# Designing a nanobody against MsrB

The target is peptide methionine sulfoxide reductase MsrB from Pseudomonadota, an enzyme that repairs oxidized methionine.

Target sequence: MPRKIEKTDAEWREMLDPEQHRVARLKGTEAPYTGAYWNVWDAGQYHCLCCGAELFDASAKFDAGCGWPSFSAPAVAENVEEIEDFSHGMYRIEVVCQHCGAHLGHVFDDGPAPTGQRYCINSASIKLDKK

Its site combines strand residues, including Arg92, His106, Phe108, Arg118 and Cys120, with loops bearing Pro32, Tyr33, Trp68, His88, Met90 and Asp110.

Starting nanobody: QLQLQESGPGLVKPSETLSLTCTVSGGSISIEGDLWSWIRQPPGKGLEWIGHIDDDGSTLYNPSLKNRVTISVDTSKNQFSLKLSSVTAADTAVYYCARINIYLERRESRGQGTLVTVSS

Modelled complex:
Amino acid sequence: MPRKIEKTDAEWREMLDPEQHRVARLKGTEAPYTGAYWNVWDAGQYHCLCCGAELFDASAKFDAGCGWPSFSAPAVAENVEEIEDFSHGMYRIEVVCQHCGAHLGHVFDDGPAPTGQRYCINSASIKLDKK
Amino acid sequence: QLQLQESGPGLVKPSETLSLTCTVSGGSISIEGDLWSWIRQPPGKGLEWIGHIDDDGSTLYNPSLKNRVTISVDTSKNQFSLKLSSVTAADTAVYYCARINIYLERRESRGQGTLVTVSS
């Protein structure tokens, strides 16, 4: 399906700082422990930094011990797209904002019960709206 | 199985330099995607990231500490090290070295930790 929000790379560069653009638009990964949210436990909702779509809720956030914010499930499953990723000689599942295509991170099957999932998300691609 | 072990003095005087070494065994430091990291936990507080060095020798440091931190690697000894200058009592903590893989977005290995006390 087409994205609900489409912009040129130049338009995204004007809206985003260089690290946000590198991560959210160019599929970079923020360095562990450097992002805004790996150690933030306030209640609230995490939205796509680029387009504002609701992606994760703090109630699903858990401490994976790895230096990135981690979630056991999305808050709105239809706002998250999962895409096969064969880069770096590996098989991974990329997690993307369904609305605007922002790179969010990856999902792994080594997460906690009951979902068994670990959505490992870049802080640079999301914004917390605290309750 | 790759293993990490911290070593260095457990007591450092104020204003001196804290110096720790992490010895890596069972594998090589030069694996792509690995970030050779130092983290610490002050007594009664949460974890604080100090910095890391990648396989190319590029470093990244915690901005609140960056003018006091040096991380380096010695590939001939398969070791990486931390130097933290001008220490105060606030630098008393358990120090950990860790291997974090950026592609798996996962901490692959961590040392057992070593307590460093800054005291007269």

Numbering is sequential along each chain and follows no antibody scheme. Most starting contacts come from the nanobody's third binding loop, CDR3, at positions 100 to 107. Its CDR1 residue Leu35 rests on target Pro32, while framework residues Ile39 and Trp49 meet target Tyr33.

All structures here are computed, and every verdict on binding is a prediction from a modeled interface rather than a measurement. Each candidate is made from the running best and compared with it.

## 1. What does Tyr103 to Phe do?

Predicted binding is about the same, so the starting design remains the running best. Either ring at this CDR3 position lies against target His88 and Met90, with the backbone hydrogen-bonded to target Arg92. The tyrosine hydroxyl seems to add little.

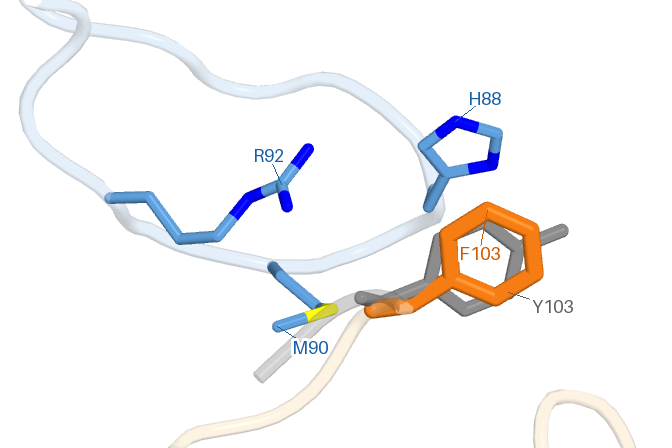
Tyr103 to Phe, with the old side chain gray, the new one orange, and target His88, Met90 and Arg92 blue. The close-ups each come from a single predicted structure, whose polar contacts are dashed; some don't hold up in repeat predictions, and the text doesn't count them.

## 2. How does Arg107 to Met fare?

This candidate is a better predicted binder and becomes the running best. Arginine hydrogen-bonds to the backbone of target Gly65, whereas methionine only grazes target Tyr33, Gly65 and Cys66. Nearby in CDR3, Glu105 gains a salt bridge to target Arg92. The benefit may come from that pairing or from removing charge at 107.

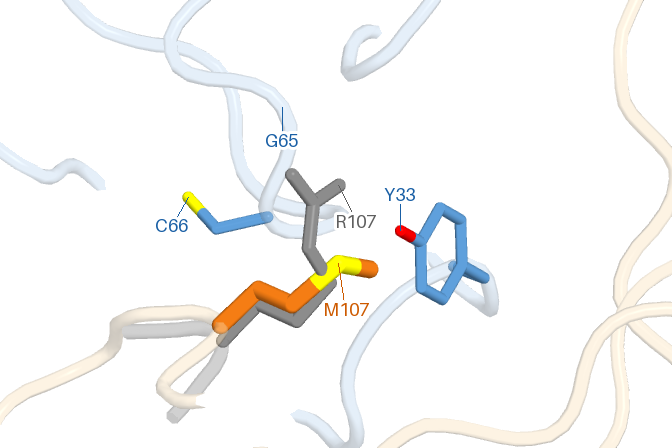
Arg107 to Met beside target Tyr33, Gly65 and Cys66.

## 3. What follows from Met107 to Glu?

The change is predicted to weaken binding, so Met107 stays. Glutamate makes closer contact, hydrogen-bonding to target Tyr33 and resting on Gly65 and Cys66, but binder Ile102 loses target Thr29. The added contacts may not repay the cost of drawing a charge out of water.

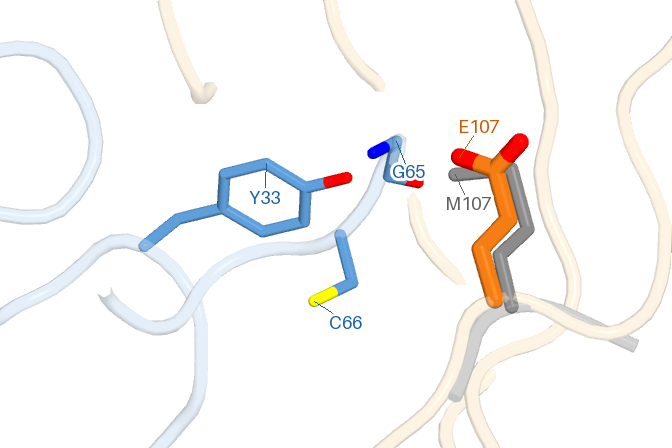
Met107 to Glu beside target Tyr33, Gly65 and Cys66.

## 4. What do Leu60 to Trp, Ile100 to Leu and Tyr103 to Asn do together?

They give a poorer predicted binder, and none is kept. In CDR2, Leu60 brushes target Ala31 and Thr34, while tryptophan finds no lasting contact. Leu100 holds target Pro32 and Tyr33 but loses Trp68, and Asn103 loses target His88.

Elsewhere, binder His52 and Met107 settle against target Pro32 and Gly65, respectively, and binder Ile102 leaves target Thr29. Lost packing plausibly hurts, but this candidate cannot separate the changes.

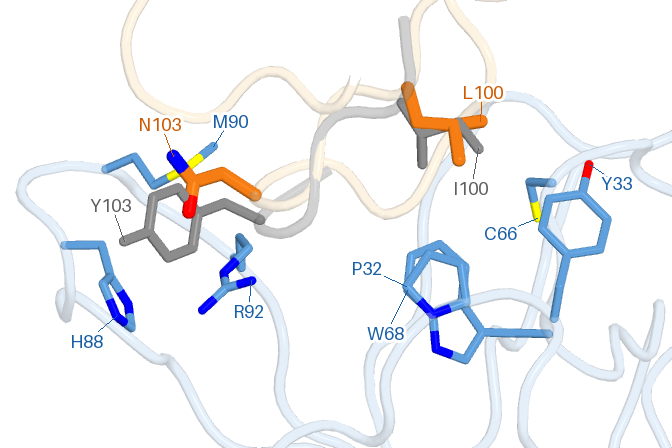
Tyr103 to Asn and Ile100 to Leu, with target Pro32, Tyr33, Trp68, His88 and Met90.

## 5. What is the effect of Ile100 to Val?

A weaker binder is expected, and Ile100 is retained. Isoleucine spans target Pro32, Tyr33 and Trp68, while valine, one carbon smaller, loses Tyr33. Since leucine in the previous candidate loses Trp68, both size and branching appear to matter among these rings.

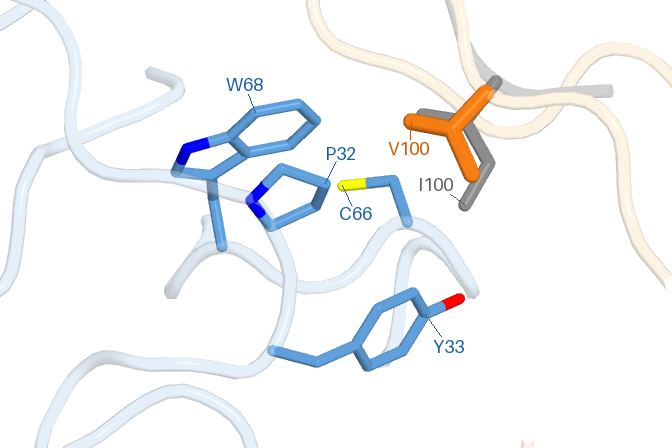
Ile100 to Val among target Pro32, Tyr33, Cys66 and Trp68.

## 6. How do Asn101 to Asp, Glu105 to Pro and Met107 to Arg fare together?

By the model, this candidate is less likely to bind, so the running best stands. Position 101 loses its faint contact with target Trp68. Pro105 still lies against target Trp68, Phe108 and Cys120 and adds Cys66, but lacks glutamate's polar links to Arg92 and His106. Arg107 shifts to target Phe62 and Ala64.

Binder Leu47 gains contacts with target Trp38 and Asn39, while binder Leu104 loses its backbone hydrogen bond to target Arg118. CDR3 may be seated differently, though no single change can be blamed.

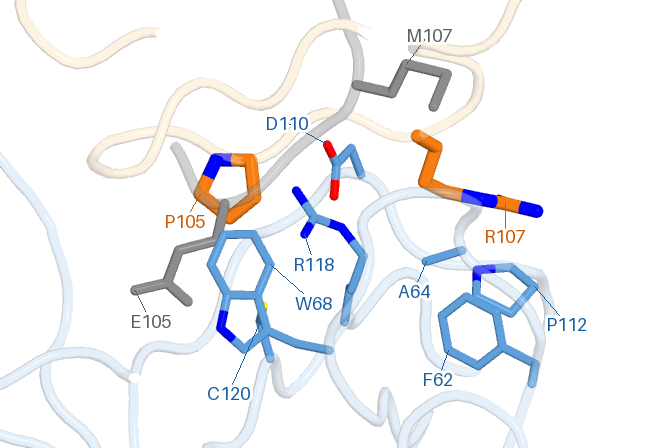
Glu105 to Pro and Met107 to Arg, with target Phe62, Ala64, Trp68, Arg118 and Cys120.

## 7. What does Glu105 to Ile do?

It is predicted to weaken binding and is set aside. Isoleucine preserves the packing against target Trp68, His106, Phe108 and Cys120 and the backbone bond to Arg118. It cannot form glutamate's salt bridge to Arg92 or hydrogen bond to His106, and its branched shape apparently offers too little in return.

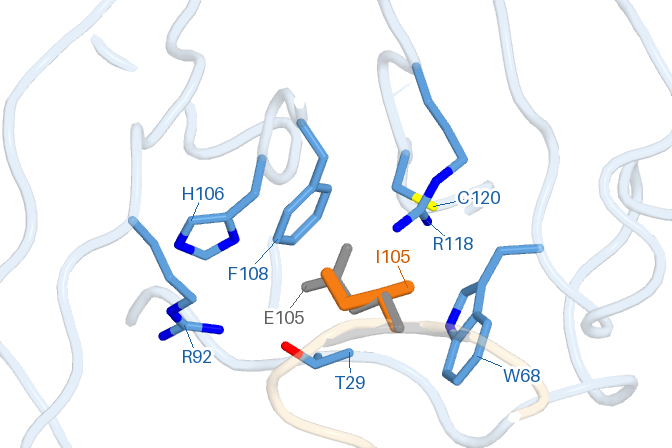
Glu105 to Ile, with target Trp68, Arg92, His106, Phe108, Arg118 and Cys120.

## 8. What happens with Leu104 to Asp?

The candidate is a far poorer predicted binder, so Leu104 remains. Leucine contacts target Met90, and its backbone hydrogen-bonds to target Arg118. With aspartate, the nanobody cannot be placed reliably, leaving new contacts unknown. A short, charged side chain probably suits the nonpolar Met90 poorly.

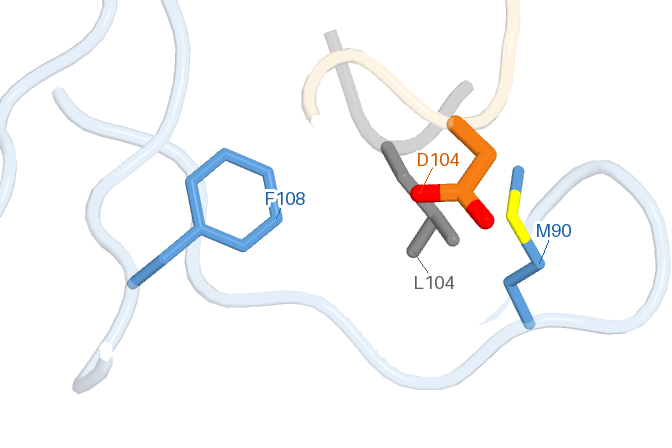
Leu104 to Asp near target Met90 and Phe108.

## 9. What comes of combining Leu35 to Glu, Ile100 to Phe and Leu104 to Ile?

A much weaker binder is expected, and all three changes are dropped. The original residues cover target Pro32, Tyr33, Trp68 and Met90, but this candidate yields no trustworthy arrangement on the target. Charge at 35, bulk at 100 or altered branching at 104 could each disturb that largely nonpolar fit.

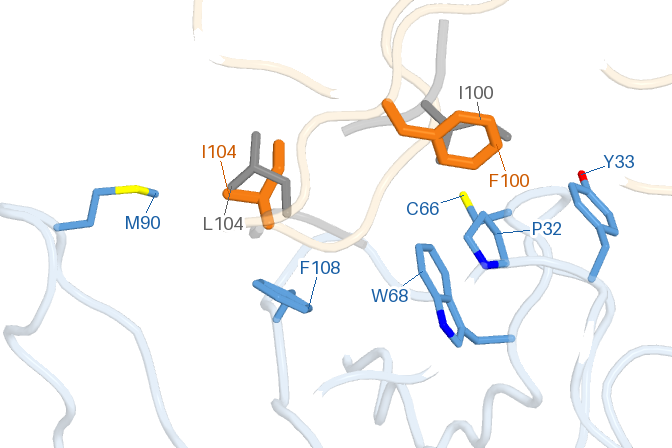
Ile100 to Phe and Leu104 to Ile, with target Pro32, Tyr33, Trp68, Met90 and Phe108.

## 10. How does Asp55 to Ser fare?

It leaves predicted binding essentially unchanged, and Asp55 stays. Neither side chain at this CDR2 position makes a consistent target contact, which probably explains why removing the charge matters so little.

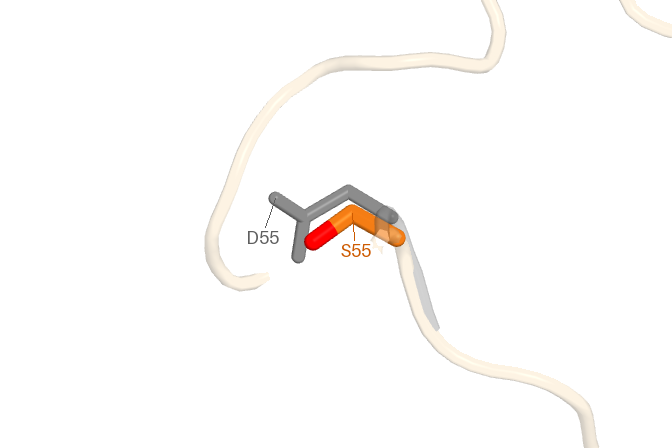
Asp55 to Ser, with no target residue near enough to draw.

## 11. What does Tyr103 to Asn do alone?

It makes a poorer predicted binder and is not adopted. Asparagine keeps the contact with target Met90 and the backbone bond to Arg92, but loses His88. Binder Leu47 gains target Trp38, while binder Ile102 loses target Thr29. Given that phenylalanine is tolerated, the aromatic ring looks like the useful feature.

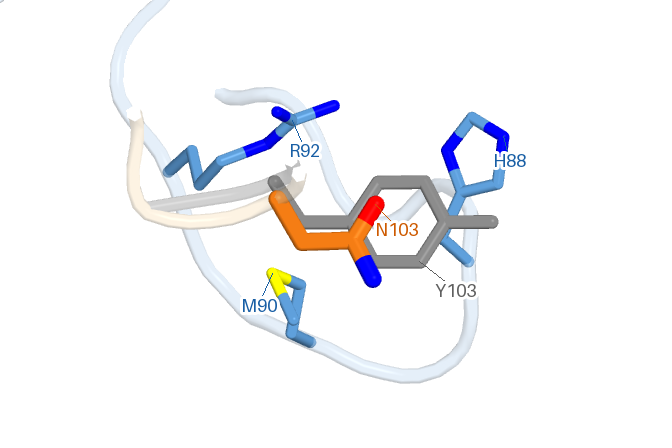
Tyr103 to Asn beside target His88, Met90 and Arg92.

## 12. What follows from His52 to Asn, Asn101 to Val and Tyr103 to Thr?

The model finds this candidate far less likely to bind, and the running best is unchanged. Beforehand, His52 in CDR2 skims target Ala31 and Pro32, Asn101 skims target Trp68, and Tyr103 lies against target His88 and Met90. Afterward, the complex is too uncertain to read. Losing the ring may contribute, but so may either other change.

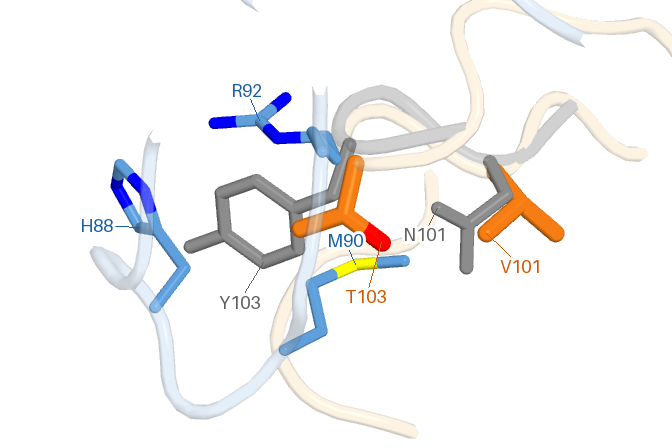
Tyr103 to Thr and Asn101 to Val, with target His88, Met90 and Arg92.

## 13. What is the effect of Arg106 to Gln?

Binding is predicted to weaken, so Arg106 is kept. Arginine forms a salt bridge with target Asp110, despite lying near the positive target Arg118. Neutral glutamine only brushes those residues, Cys66 and Trp68. The salt bridge seems to outweigh any repulsion.

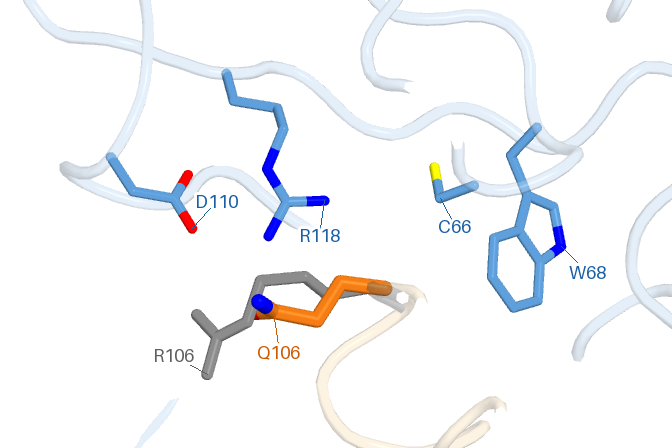
Arg106 to Gln near target Cys66, Trp68, Asp110 and Arg118.

## 14. What happens with Glu105 to Met?

This change is predicted to strengthen binding and joins Met107 in the running best. Methionine keeps target Trp68, Cys120 and the backbone bond to Arg118, while giving up Arg92, His106 and Phe108.

Contacts alone do not explain the gain. Nor does nonpolar character, since isoleucine falls short here. A flexible, unbranched side chain may fit as glutamate does without the cost of burying a charge.

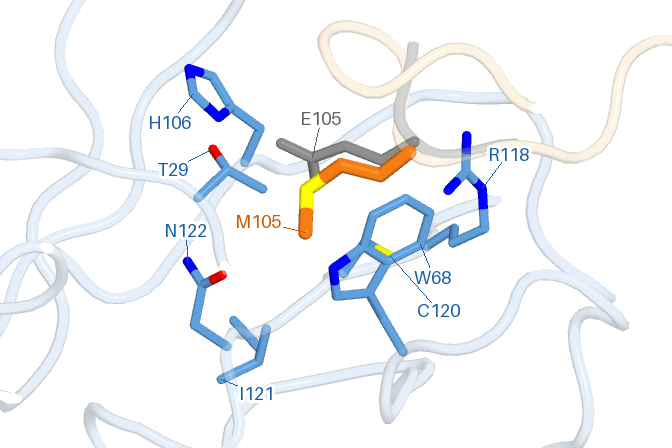
Glu105 to Met, with target Trp68, His106, Arg118 and Cys120.

## 15. What do Ile29 to Leu, Ser30 to Asn and Tyr103 to Phe do together?

The candidate is expected to be a stronger binder, and all three changes enter the running best. Positions 29 and 30, in CDR1, have no stable target contact before or after. Phe103 retains the packing on target His88 and Met90 and the backbone bond to Arg92, but loses a hydrogen bond that tyrosine makes to His88 in this background.

These contacts leave the gain unexplained. Tyr103 to Phe alone is neutral in the starting design, and no individual change can be credited here.

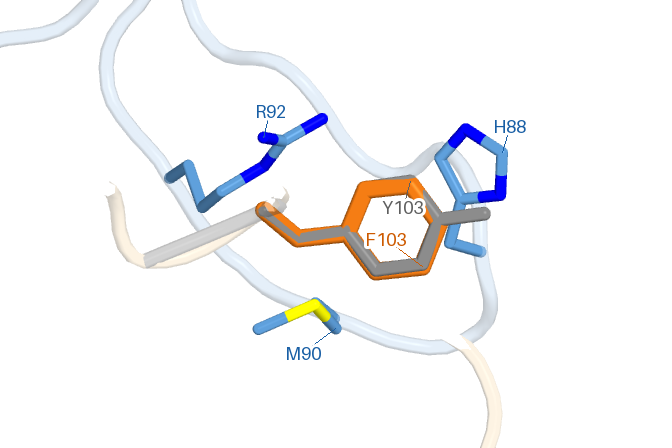
Tyr103 to Phe beside target His88, Met90 and Arg92.

## 16. How does Met105 to Pro fare?

It gives a far poorer predicted binder, so Met105 stays. Proline keeps target Trp68, Cys120 and the backbone bond to Arg118, and adds Phe108, so the contacts do not account for the drop. Its ring restricts the backbone and may strain CDR3.

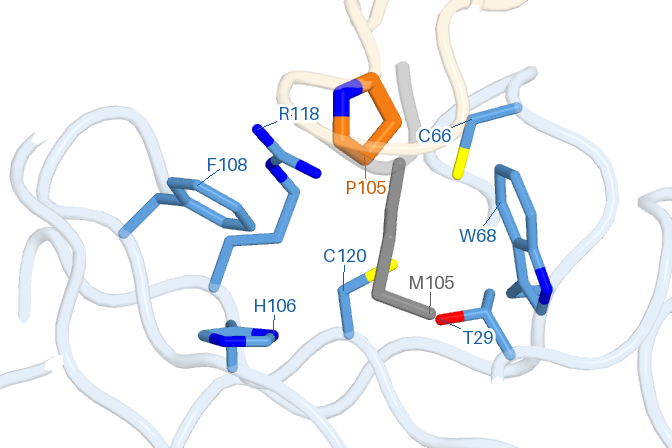
Met105 to Pro, with target Trp68, Phe108, Arg118 and Cys120.

## The resulting design

Candidate 15 is the best overall and a far better predicted binder than the start, with a confidently modeled interface. It carries Ile29 to Leu, Ser30 to Asn, Tyr103 to Phe, Glu105 to Met and Arg107 to Met.

Final sequence: QLQLQESGPGLVKPSETLSLTCTVSGGSLNIEGDLWSWIRQPPGKGLEWIGHIDDDGSTLYNPSLKNRVTISVDTSKNQFSLKLSSVTAADTAVYYCARINIFLMRMESRGQGTLVTVSS

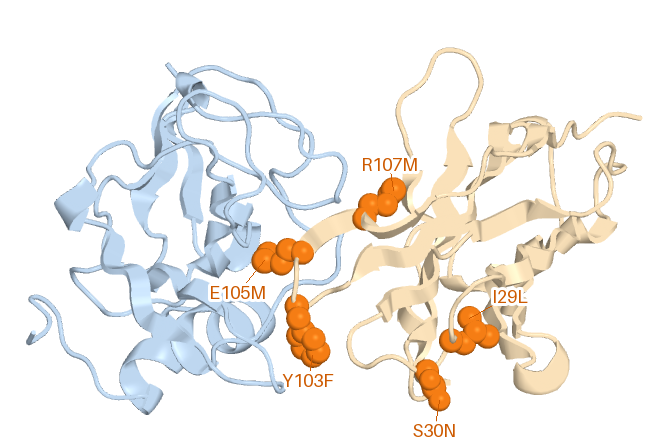
The final complex, with the target pale blue, the binder pale orange and side chains that differ from the start as orange spheres.

## What this target wants from a binder

The predictions favor a largely nonpolar CDR3, supported by binder Leu35, Ile39 and Trp49 on the target loop from Pro32 to Thr34. They favor isoleucine at 100 to span target Pro32, Tyr33 and Trp68, an aromatic ring at 103 against target His88 and Met90, and leucine at 104 beside Met90. The binder backbone from 103 to 105 supplies hydrogen bonds to target Arg92 and Arg118.

Of the residues tried, methionine is preferred at 105, against target Trp68 and Cys120, and at 107, where direct contact is slight. The charge worth keeping is binder Arg106, opposite target Asp110.

The predictions disfavor valine at 100, asparagine at 103, aspartate at 104, proline or isoleucine at 105, glutamine at 106, and arginine or glutamate at 107. At 105 and 107, they appear to reward suitable shape and chemistry more than additional contacts.